# Mutating a minibinder against Mammaliicoccus PTS sugar transporter subunit IIA

Target: MKSRIKNIYPELEILDAFSIYDISESFLKSHGVDYILSTVPVEGFSVPTIEVSPFLNKDDRNKINEMINDYRERYISSFKTVGPSLKDVIPEEHIETHVKAGSRNEAIQKSVAMLVNSNHVNAQYGTDIMMHLDKFGPYMVIGPNIALLHSNFENVNVPVSMSITHFEDGIDFGHDRFDPVKVVITLATSQPQIHLNALGQLSQIIMDEDARAELMKGEKAVIRQLIKKASQSEESV

Starting binder: MSKEERREEAKEYFRAFFMAVLEILSENGVNITEEDVEELEKMIDRLEFDEKPRKVLYGPLMKFLQQLIEQKAR

In silico complex, binder last:
């Protein structure tokens, strides 16, 4: 059964096959066991048990699929409740639209300026970004037409801060495929931590084709609504 | 645009975004190795993307990132 499960569900880490009398709570905890798959009724353990037949028929596979989906949702929810939400790290004063810039460096300076004005970063933060792009190329351009700017913690004065800048005209960053850049997102975080909750919420906007199209329109109220909606993704918990 | 093109575009944004997350971790003193980058790429390659926005299941990815923060910081 162990080999059959691994062939069907290679994404699962299968620790071992045991008699129910060999399993203890200390074993479950010390090995990070998330679920027990059993061919017999099993009760009294701190982790969920899924009863399946040795043949892994369609009903058994449905139970395993539900287990995987439930685990994924519980695990995502646990991470999403840690740290500030996206709306908490992008205040209204860090959103500007229809900004004019004639060059990459001007665009970077204007995008970082919101964080400098809030005293969340020192002015050198923007200079460091420009130097890294000069040295390594336009690697901070993450897709059509979005750049995600970041640098080290040395010039960051708060645990986390972000800005969104929409440019009236597209800005060439030198990327072969993704230029021109219309939206610049600037991230600042201090050592040693990164706030995965807010970053996970931001990724939902970045991956969403419709949300990206709304960002490109550059309407501040719409951008604020996108941020609010992404910050509420934890509601599905 | 075809379903395949939309799915590949979403995957490209997802990859680029989480590669940027590893860069930010490295900038903040987390020791990111080539093996860590390879593991991230493998996790992303296993994810199924849809043509429409929906929650991408990335619990294992977030666990990986949290472990990097907890185990390799300082």
């Amino acid at each position: 059964m162990k080999s059959r499960i691994k062939n069907i569900y290679p994404e699962l880490e299968i620790l071992d096959a045991f008699s129910i009398y060999d399993i203890s709570e200390s074993f479950l905890k010390s090995h990070g066991v998330d679920y027990i798959l059993s061919t017999v009724p099993v009760e009294g353990f701190s982790v969920p048990t899924i009863e399946v037949s040795p043949f892994l028929n369609k009903d058994d596979r449905n139970k395993i699929n539900e287990m995987i989906n439930d685990y994924r949702e519980r695990y995502i929810s646990s991470f999403k409740t840690v740290g500030p939400s996206l709306k908490d790290v992008i205040p209204e004063e860090h959103i500007e639209t229809h900004v004019k810039a004639g060059s990459r460096n001007e665009a970077i300076q204007k995008s970082v300026a919101m964080l400098v004005n809030s005293n969340h970063v020192n002015a050198q933060y923007g200079t460091d970004i420009m130097m890294h792009l000069d040295k390594f190329g336009p690697y901070m351009v993450i897709g059509p037409n979005i750049a995600l700017l970041h640098s080290n913690f040395e010039n960051v004065n708060v645990p986390v801060s972000m800005s969104i800048t929409h440019f009236e005209d597209g800005i060439d960053f030198g990327h072969d495929r993704f230029d021109p850049v219309k939206v610049v997102i600037t991230l600042a975080t201090s050592q040693p931590q990164i706030h995965l909750n807010a970053l996970g919420q931001l990724s939902q906007i970045i991956m969403d084709e419709d949300a990206r199209a709304e960002l490109m329109k550059g309407e501040k109220a719409v951008i604020r609504q996108l941020i609010k909606k992404a910050s509420q993704s934890e509601e599905s918990v | 645009m075809s379903k395949e093109e939309r799915r590949e575009e979403a995957k490209e944004y997802f990859r680029a975004f989480f590669m940027a997350v590893l860069e930010i971790l490295s900038e903040n003193g987390v020791n990111i190795t080539e093996e860590d980058v390879e593991e991230l790429e493998k996790m992303i390659d296993r994810l199924e993307f849809d043509e429409k926005p929906r929650k991408v299941l990335y619990g294992p990815l977030m666990k990986f990132l949290q472990q990097l923060i907890e185990q390799k910081a300082r």

All structures here, and all verdicts on whether binding rises, falls or holds, are computed rather than measured.

## A16G

Q: After A16G, is the binder predicted to attach better than the starting design?

A: Yes, it attaches better in the model. A16, in binder helix 1, rests against target I142, which glycine only grazes. Binder F17 now reaches target I142 and binder Y13 reaches target I146, so removing the methyl group may let larger neighbours settle in. This candidate becomes the template, the best design so far, on which further mutations are made.

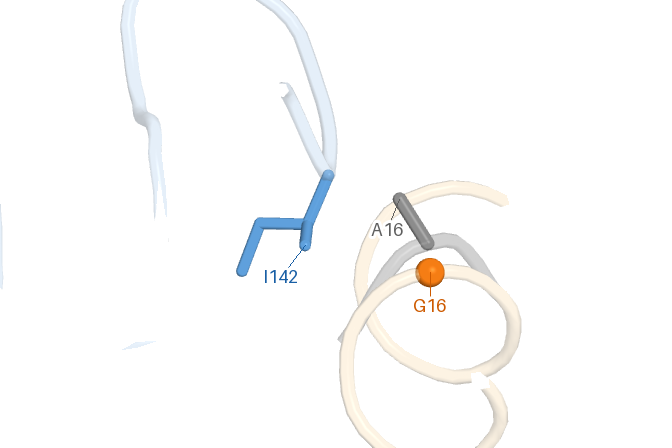
A16G beside target I142, with the old side chain gray, the new orange and target residues blue. Here and below, any dashes link polar atoms that lie close in one sampled model; the text counts only contacts that most of the models share.

## V56Y

Q: What is the expected binding outcome of V56Y?

A: Probably unchanged binding. The loop valine lies against target R72, while the larger tyrosine hardly meets it. The template keeps V56.

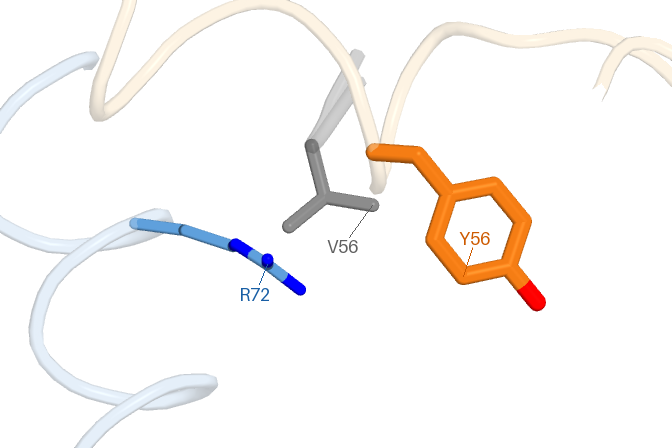
V56Y near target R72, with the old binder laid onto the new pose.

## E12L, K52R and K63R

Q: Do E12L, K52R and K63R improve or worsen predicted binding?

A: Neither; they look neutral. In helix 1, L12 trades a salt bridge to target R177 for packing on target P144. In helix 3, R63 leaves target Y75 for a salt bridge to target D34 and a hydrogen bond to target Y71. Loop position 52 makes no lasting contact either way. Gains and losses may cancel, and the template stands.

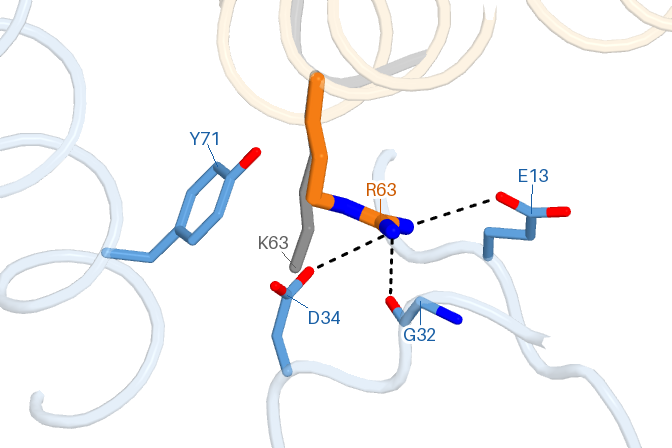
K63R near target D34 and Y71, with the old binder overlaid on the new pose.

## G59Y

Q: Would G59Y count as an affinity-maturing mutation?

A: No, predicted affinity stays flat. The helix 3 glycine only brushes target Y75, whereas tyrosine packs against target Y75 and I76. The added contact brings no evident benefit and is not kept.

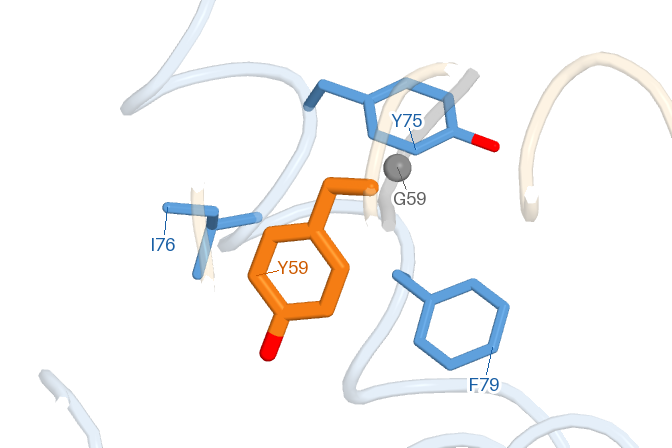
G59Y with target Y75, I76 and F79.

## V56Y and M62I

Q: Does the candidate with V56Y and M62I outperform the template?

A: No, computed binding is on par. Y56 keeps the loop against target R72. In helix 3, the shorter, branched I62 retains methionine's contact with target F79 but loses target L196. Neither is adopted here.

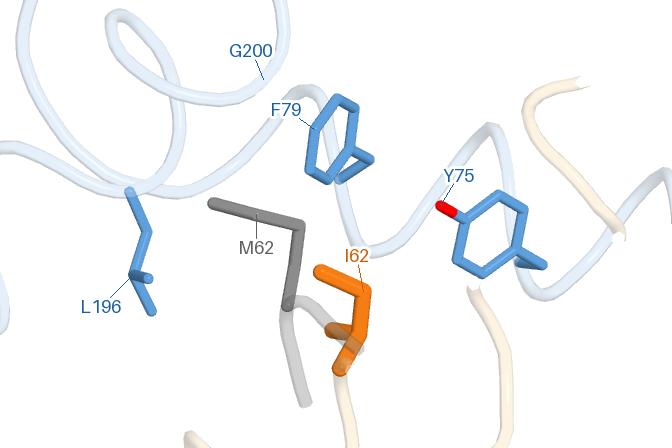
M62I with target Y75, F79, L196 and G200.

## A10I, F17M and A73L

Q: After A10I, F17M and A73L, does the binder attach better than before?

A: Yes, it is predicted to attach better. Neither alanine has a steady partner, but I10 in helix 1 reaches target M207 and L73 in helix 3 reaches target P192. The pose shifts, and flexible M17 occupies phenylalanine's largely hydrophobic site around target L148, L199 and L202, exchanging target M207 for I206. This candidate cannot apportion the credit, and all three mutations enter the template.

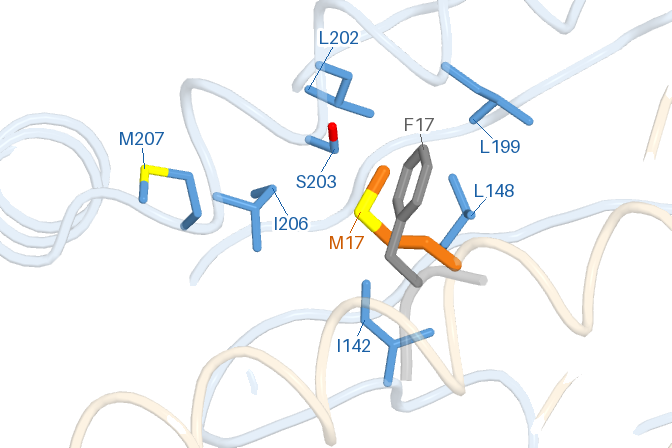
F17M among target I142, L148, L199, L202, I206 and M207.

## L25E, E27T and Y58E

Q: What binding outcome is expected from L25E, E27T and Y58E?

A: Probably greatly diminished binding. In helix 1, E25 adds a hydrogen bond to the target Q193 backbone, but the short T27 loses nearly all of glutamate's hold on target H132, Y139, S151 and N152. In helix 3, E58 replaces tyrosine's packing on target G200, Q204 and E235 with a hydrogen bond to target S203. The pose shifts, and the lost packing plausibly outweighs the new bonds. The template is unchanged.

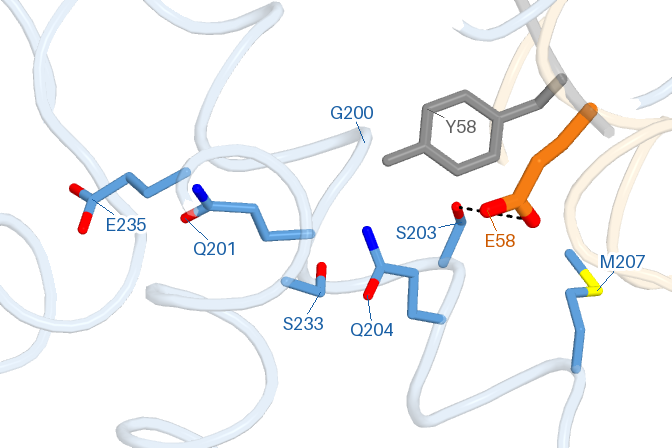
Y58E with target G200, S203, Q204 and E235.

## V56Y and G59K

Q: Do V56Y and G59K improve or worsen modelled binding?

A: They improve it. Loop position 56 leaves target Q204 and M207 to lie against target S77 and hydrogen-bond to the target S233 backbone. K59 reaches where glycine cannot, packing on target I76 and bonding to the backbone of target S77 and F79. V56Y alone is neutral on an earlier template, which hints at a role for lysine, but G59K is never tested alone. Both are carried forward.

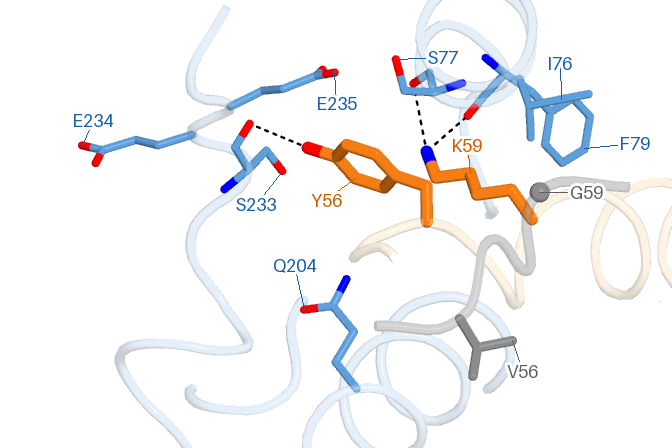
V56Y and G59K near target I76, S77, F79 and S233, with the old binder overlaid on the new pose.

## Y13H and K55R

Q: Would Y13H with K55R be considered affinity-maturing?

A: No, the pair sharply erodes predicted affinity. Binder Y13 nestles among target I142, G143, P144, I146, I206 and R212, hydrogen-bonding to the P144 backbone. The smaller histidine keeps only target G143, I206 and R212. In the loop, R55 loses a backbone hydrogen bond to target Q204. Either loss may matter, and both mutations are dropped.

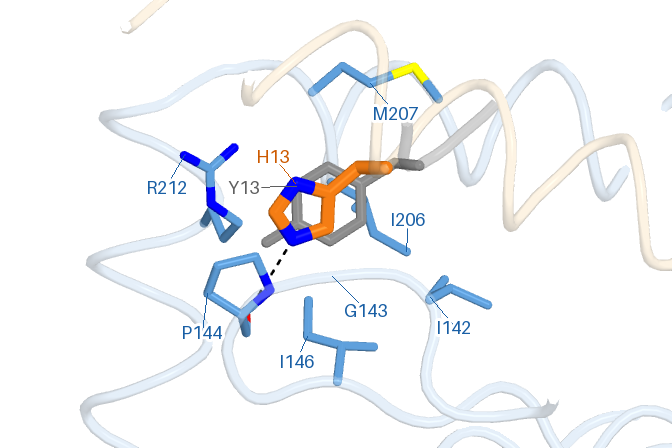
Y13H among target I142, G143, P144, I146, I206 and R212.

## M17F

Q: Does the M17F candidate outperform the template?

A: No, its computed binding falls far short. Phenylalanine keeps all of methionine's partners and adds target M207, yet the pose shifts, and binder Y13, F14 and F18 lose target I142, S203 and L199, respectively. The rigid ring may unseat its neighbours. This lone reversal supports keeping M17 in the present template.

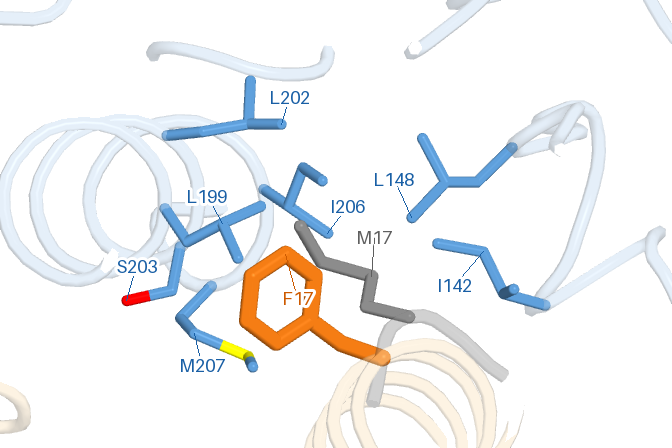
M17F among target L148, L199, L202, I206 and M207.

## A20R

Q: After A20R, is the binder expected to attach better?

A: No, far less well. Binder A20, in helix 1, sits against target H150. With arginine, the binder cannot be placed reliably, so there are no new contacts to interpret. A long, charged side chain may simply lack room. Alanine stays.

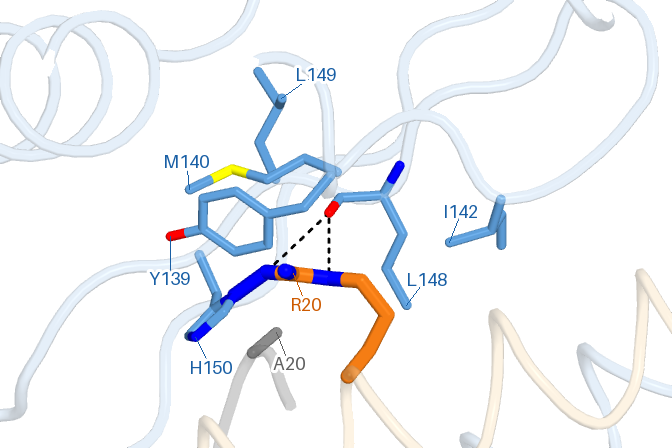
A20R with target Y139, L148 and H150.

## L25Y and Y56S

Q: What is the expected outcome of L25Y with Y56S?

A: Probably much weaker binding. Y25 keeps leucine's contact with target P192 and adds target F153, H195 and backbone hydrogen bonds. The small S56, however, gives up target S77 and S233, while binder F14, M17 and F18 each lose some packing. The blame cannot be divided, and neither mutation is kept.

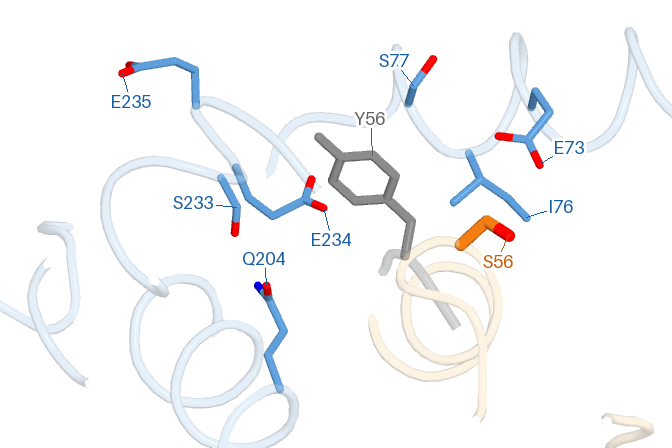
Y56S with target E73, I76, S77 and S233.

## Y13R, E23R and L57Y

Q: Do Y13R, E23R and L57Y improve or worsen predicted binding?

A: They worsen it greatly. R13 gains a salt bridge to target E209, but sheds much of the ring's packing and sits near target R212, which likely repels it. In helix 1, R23 loses glutamate's hydrogen bond to target H150. In helix 3, Y57 loses leucine's contact with target M207. The template stands.

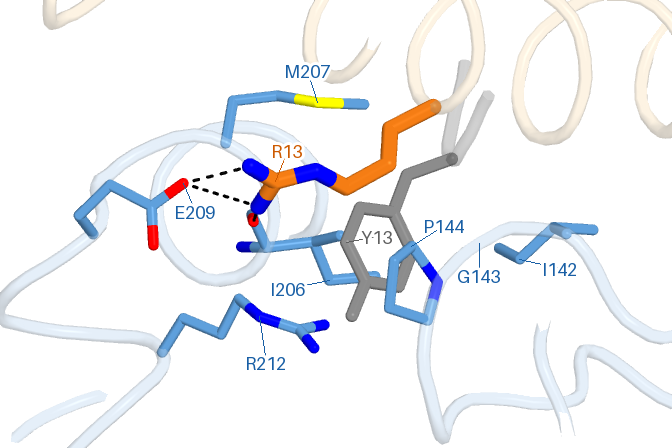
Y13R with target P144, I206, E209 and R212.

## Y13F, E23Q and E27K

Q: Would Y13F, E23Q and E27K together mature affinity?

A: No, modelled affinity stays level. F13 loses the hydroxyl's hydrogen bond but preserves tyrosine's packing, suggesting that the ring matters most. Q23 still hydrogen-bonds to target H150. K27 keeps glutamate's packing while moving its hydrogen bonding from target N152 to target Y139 and H150. None is carried forward.

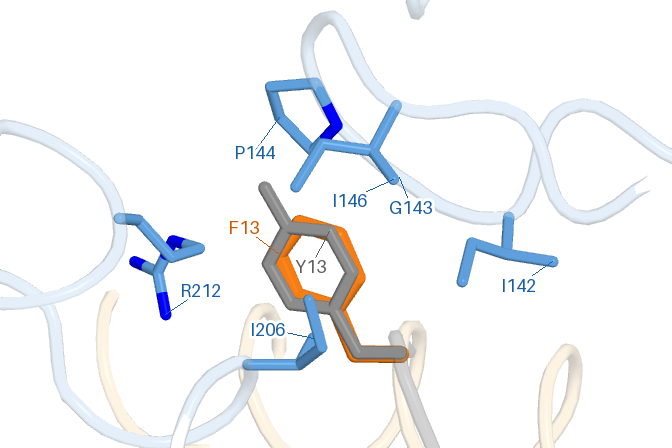
Y13F among target I142, P144, I146, I206 and R212.

## E12K, Y13Q and Y56W

Q: Does the candidate with E12K, Y13Q and Y56W outperform the template?

A: No, it is predicted to underperform badly. K12 turns the salt bridge with target R177 into a meeting of like charges. Q13 hydrogen-bonds to target R212 but loses the hydrophobic target residues I142, I146 and I206. W56 leaves target S77 and S233 for target R72, and the pose shifts. Any of these could contribute, and all are discarded.

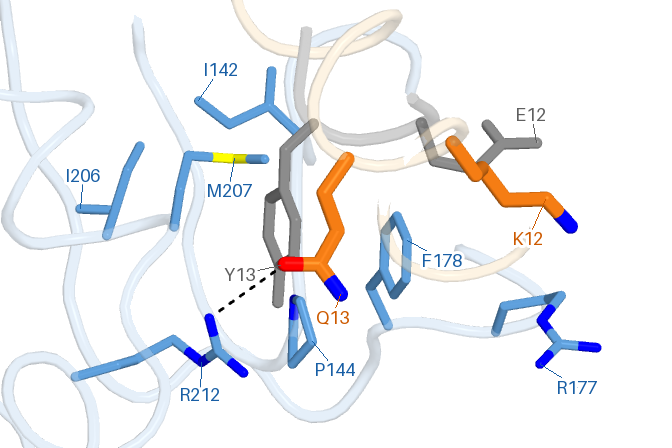
Y13Q and E12K with target P144, R177, F178 and R212.

## E12N, Y13F and M17W

Q: After E12N, Y13F and M17W, does the binder attach better?

A: No, it is modelled to attach far less well. N12 lets go of target R177 and F178. As the pose shifts, F13 loses target I142 and I146, and W17 loses target I142 and L148. Tryptophan may be too bulky, in keeping with M17F, though its effect is not isolated. The template remains.

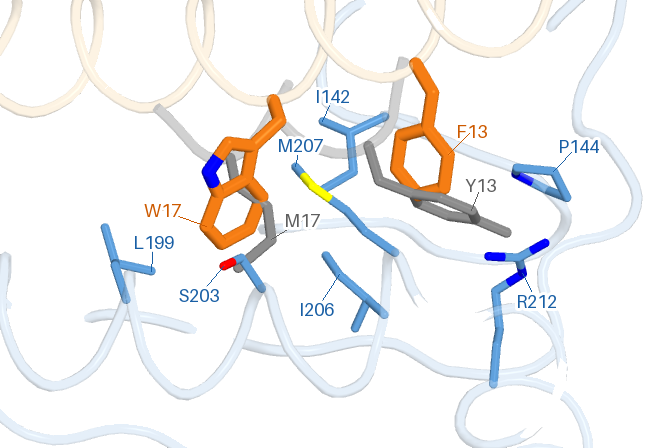
M17W and Y13F with target I142, P144, L199 and I206.

## Y13F, I24F and I69R

Q: What is the expected binding outcome of Y13F, I24F and I69R?

A: Probably severely diminished binding. In the template, I24 in helix 1 fits against target H150, F153, L187 and T189, and I69 in helix 3 meets target P192 and Q193. The candidate yields no trustworthy pose, so contacts cannot explain the result. Since Y13F is tolerated alongside E23Q and E27K, bulk at 24 or charge at 69 seems the likelier cause. None is kept.

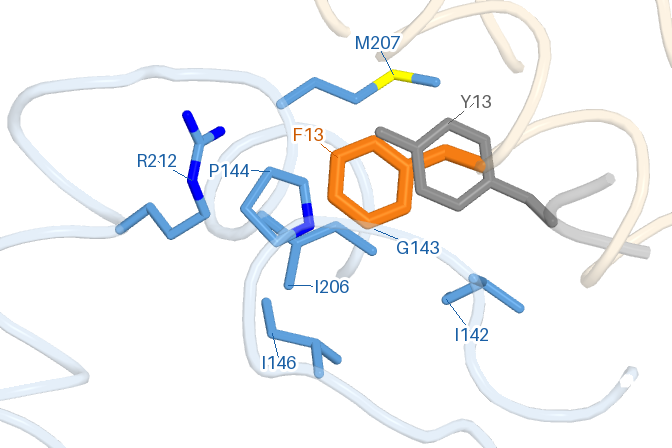
Y13F with target I142, P144, I146, I206 and R212.

## The final design

The best design carries A10I, A16G, F17M, V56Y, G59K and A73L. It has a confidently modelled interface and is predicted to bind far better than the start.

Final binder: MSKEERREEIKEYFRGMFMAVLEILSENGVNITEEDVEELEKMIDRLEFDEKPRKYLYKPLMKFLQQLIEQKLR

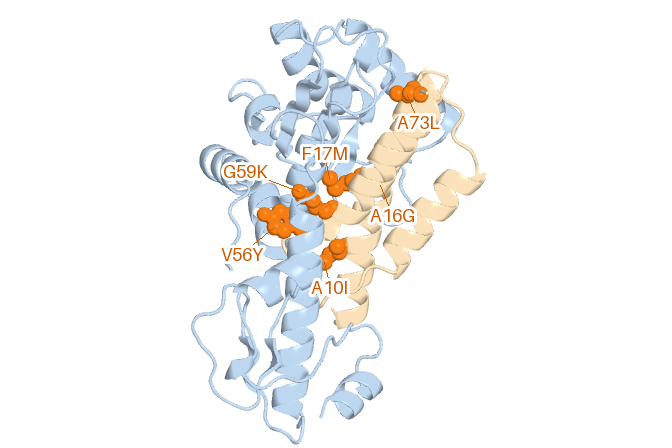
The final complex, with the target pale blue, the binder pale orange and side chains that differ from the start as orange spheres.

## What this target wants from a binder

The predictions favor a mostly hydrophobic face on binder helix 1. It carries tyrosine, or possibly phenylalanine, at 13 against target I142, P144 and I206, and flexible methionine at 17 among target L148, L199 and L202. Small residues suit binder positions 16 and 20, and isoleucine suits 24. Around this face, binder E12 pairs with target R177, while positions 23 and 27 accept long polar side chains near target H150 and N152.

Two further sets are favored, each as a group. Hydrophobic I10 and L73, introduced with M17, reach target M207 and P192. Binder Y56 and K59 engage the target around I76, S77 and S233.

The predictions argue most directly against phenylalanine at binder position 17 and arginine at 20. On the less certain evidence of combined mutations, they also disfavor histidine, glutamine or arginine at 13, tryptophan at 17, lysine at 12, bulk at 24, charge at 69, and trading Y56 or Y58 for smaller polar residues. Extra contacts at one position are no guarantee of better predicted binding, especially when neighbouring residues lose theirs.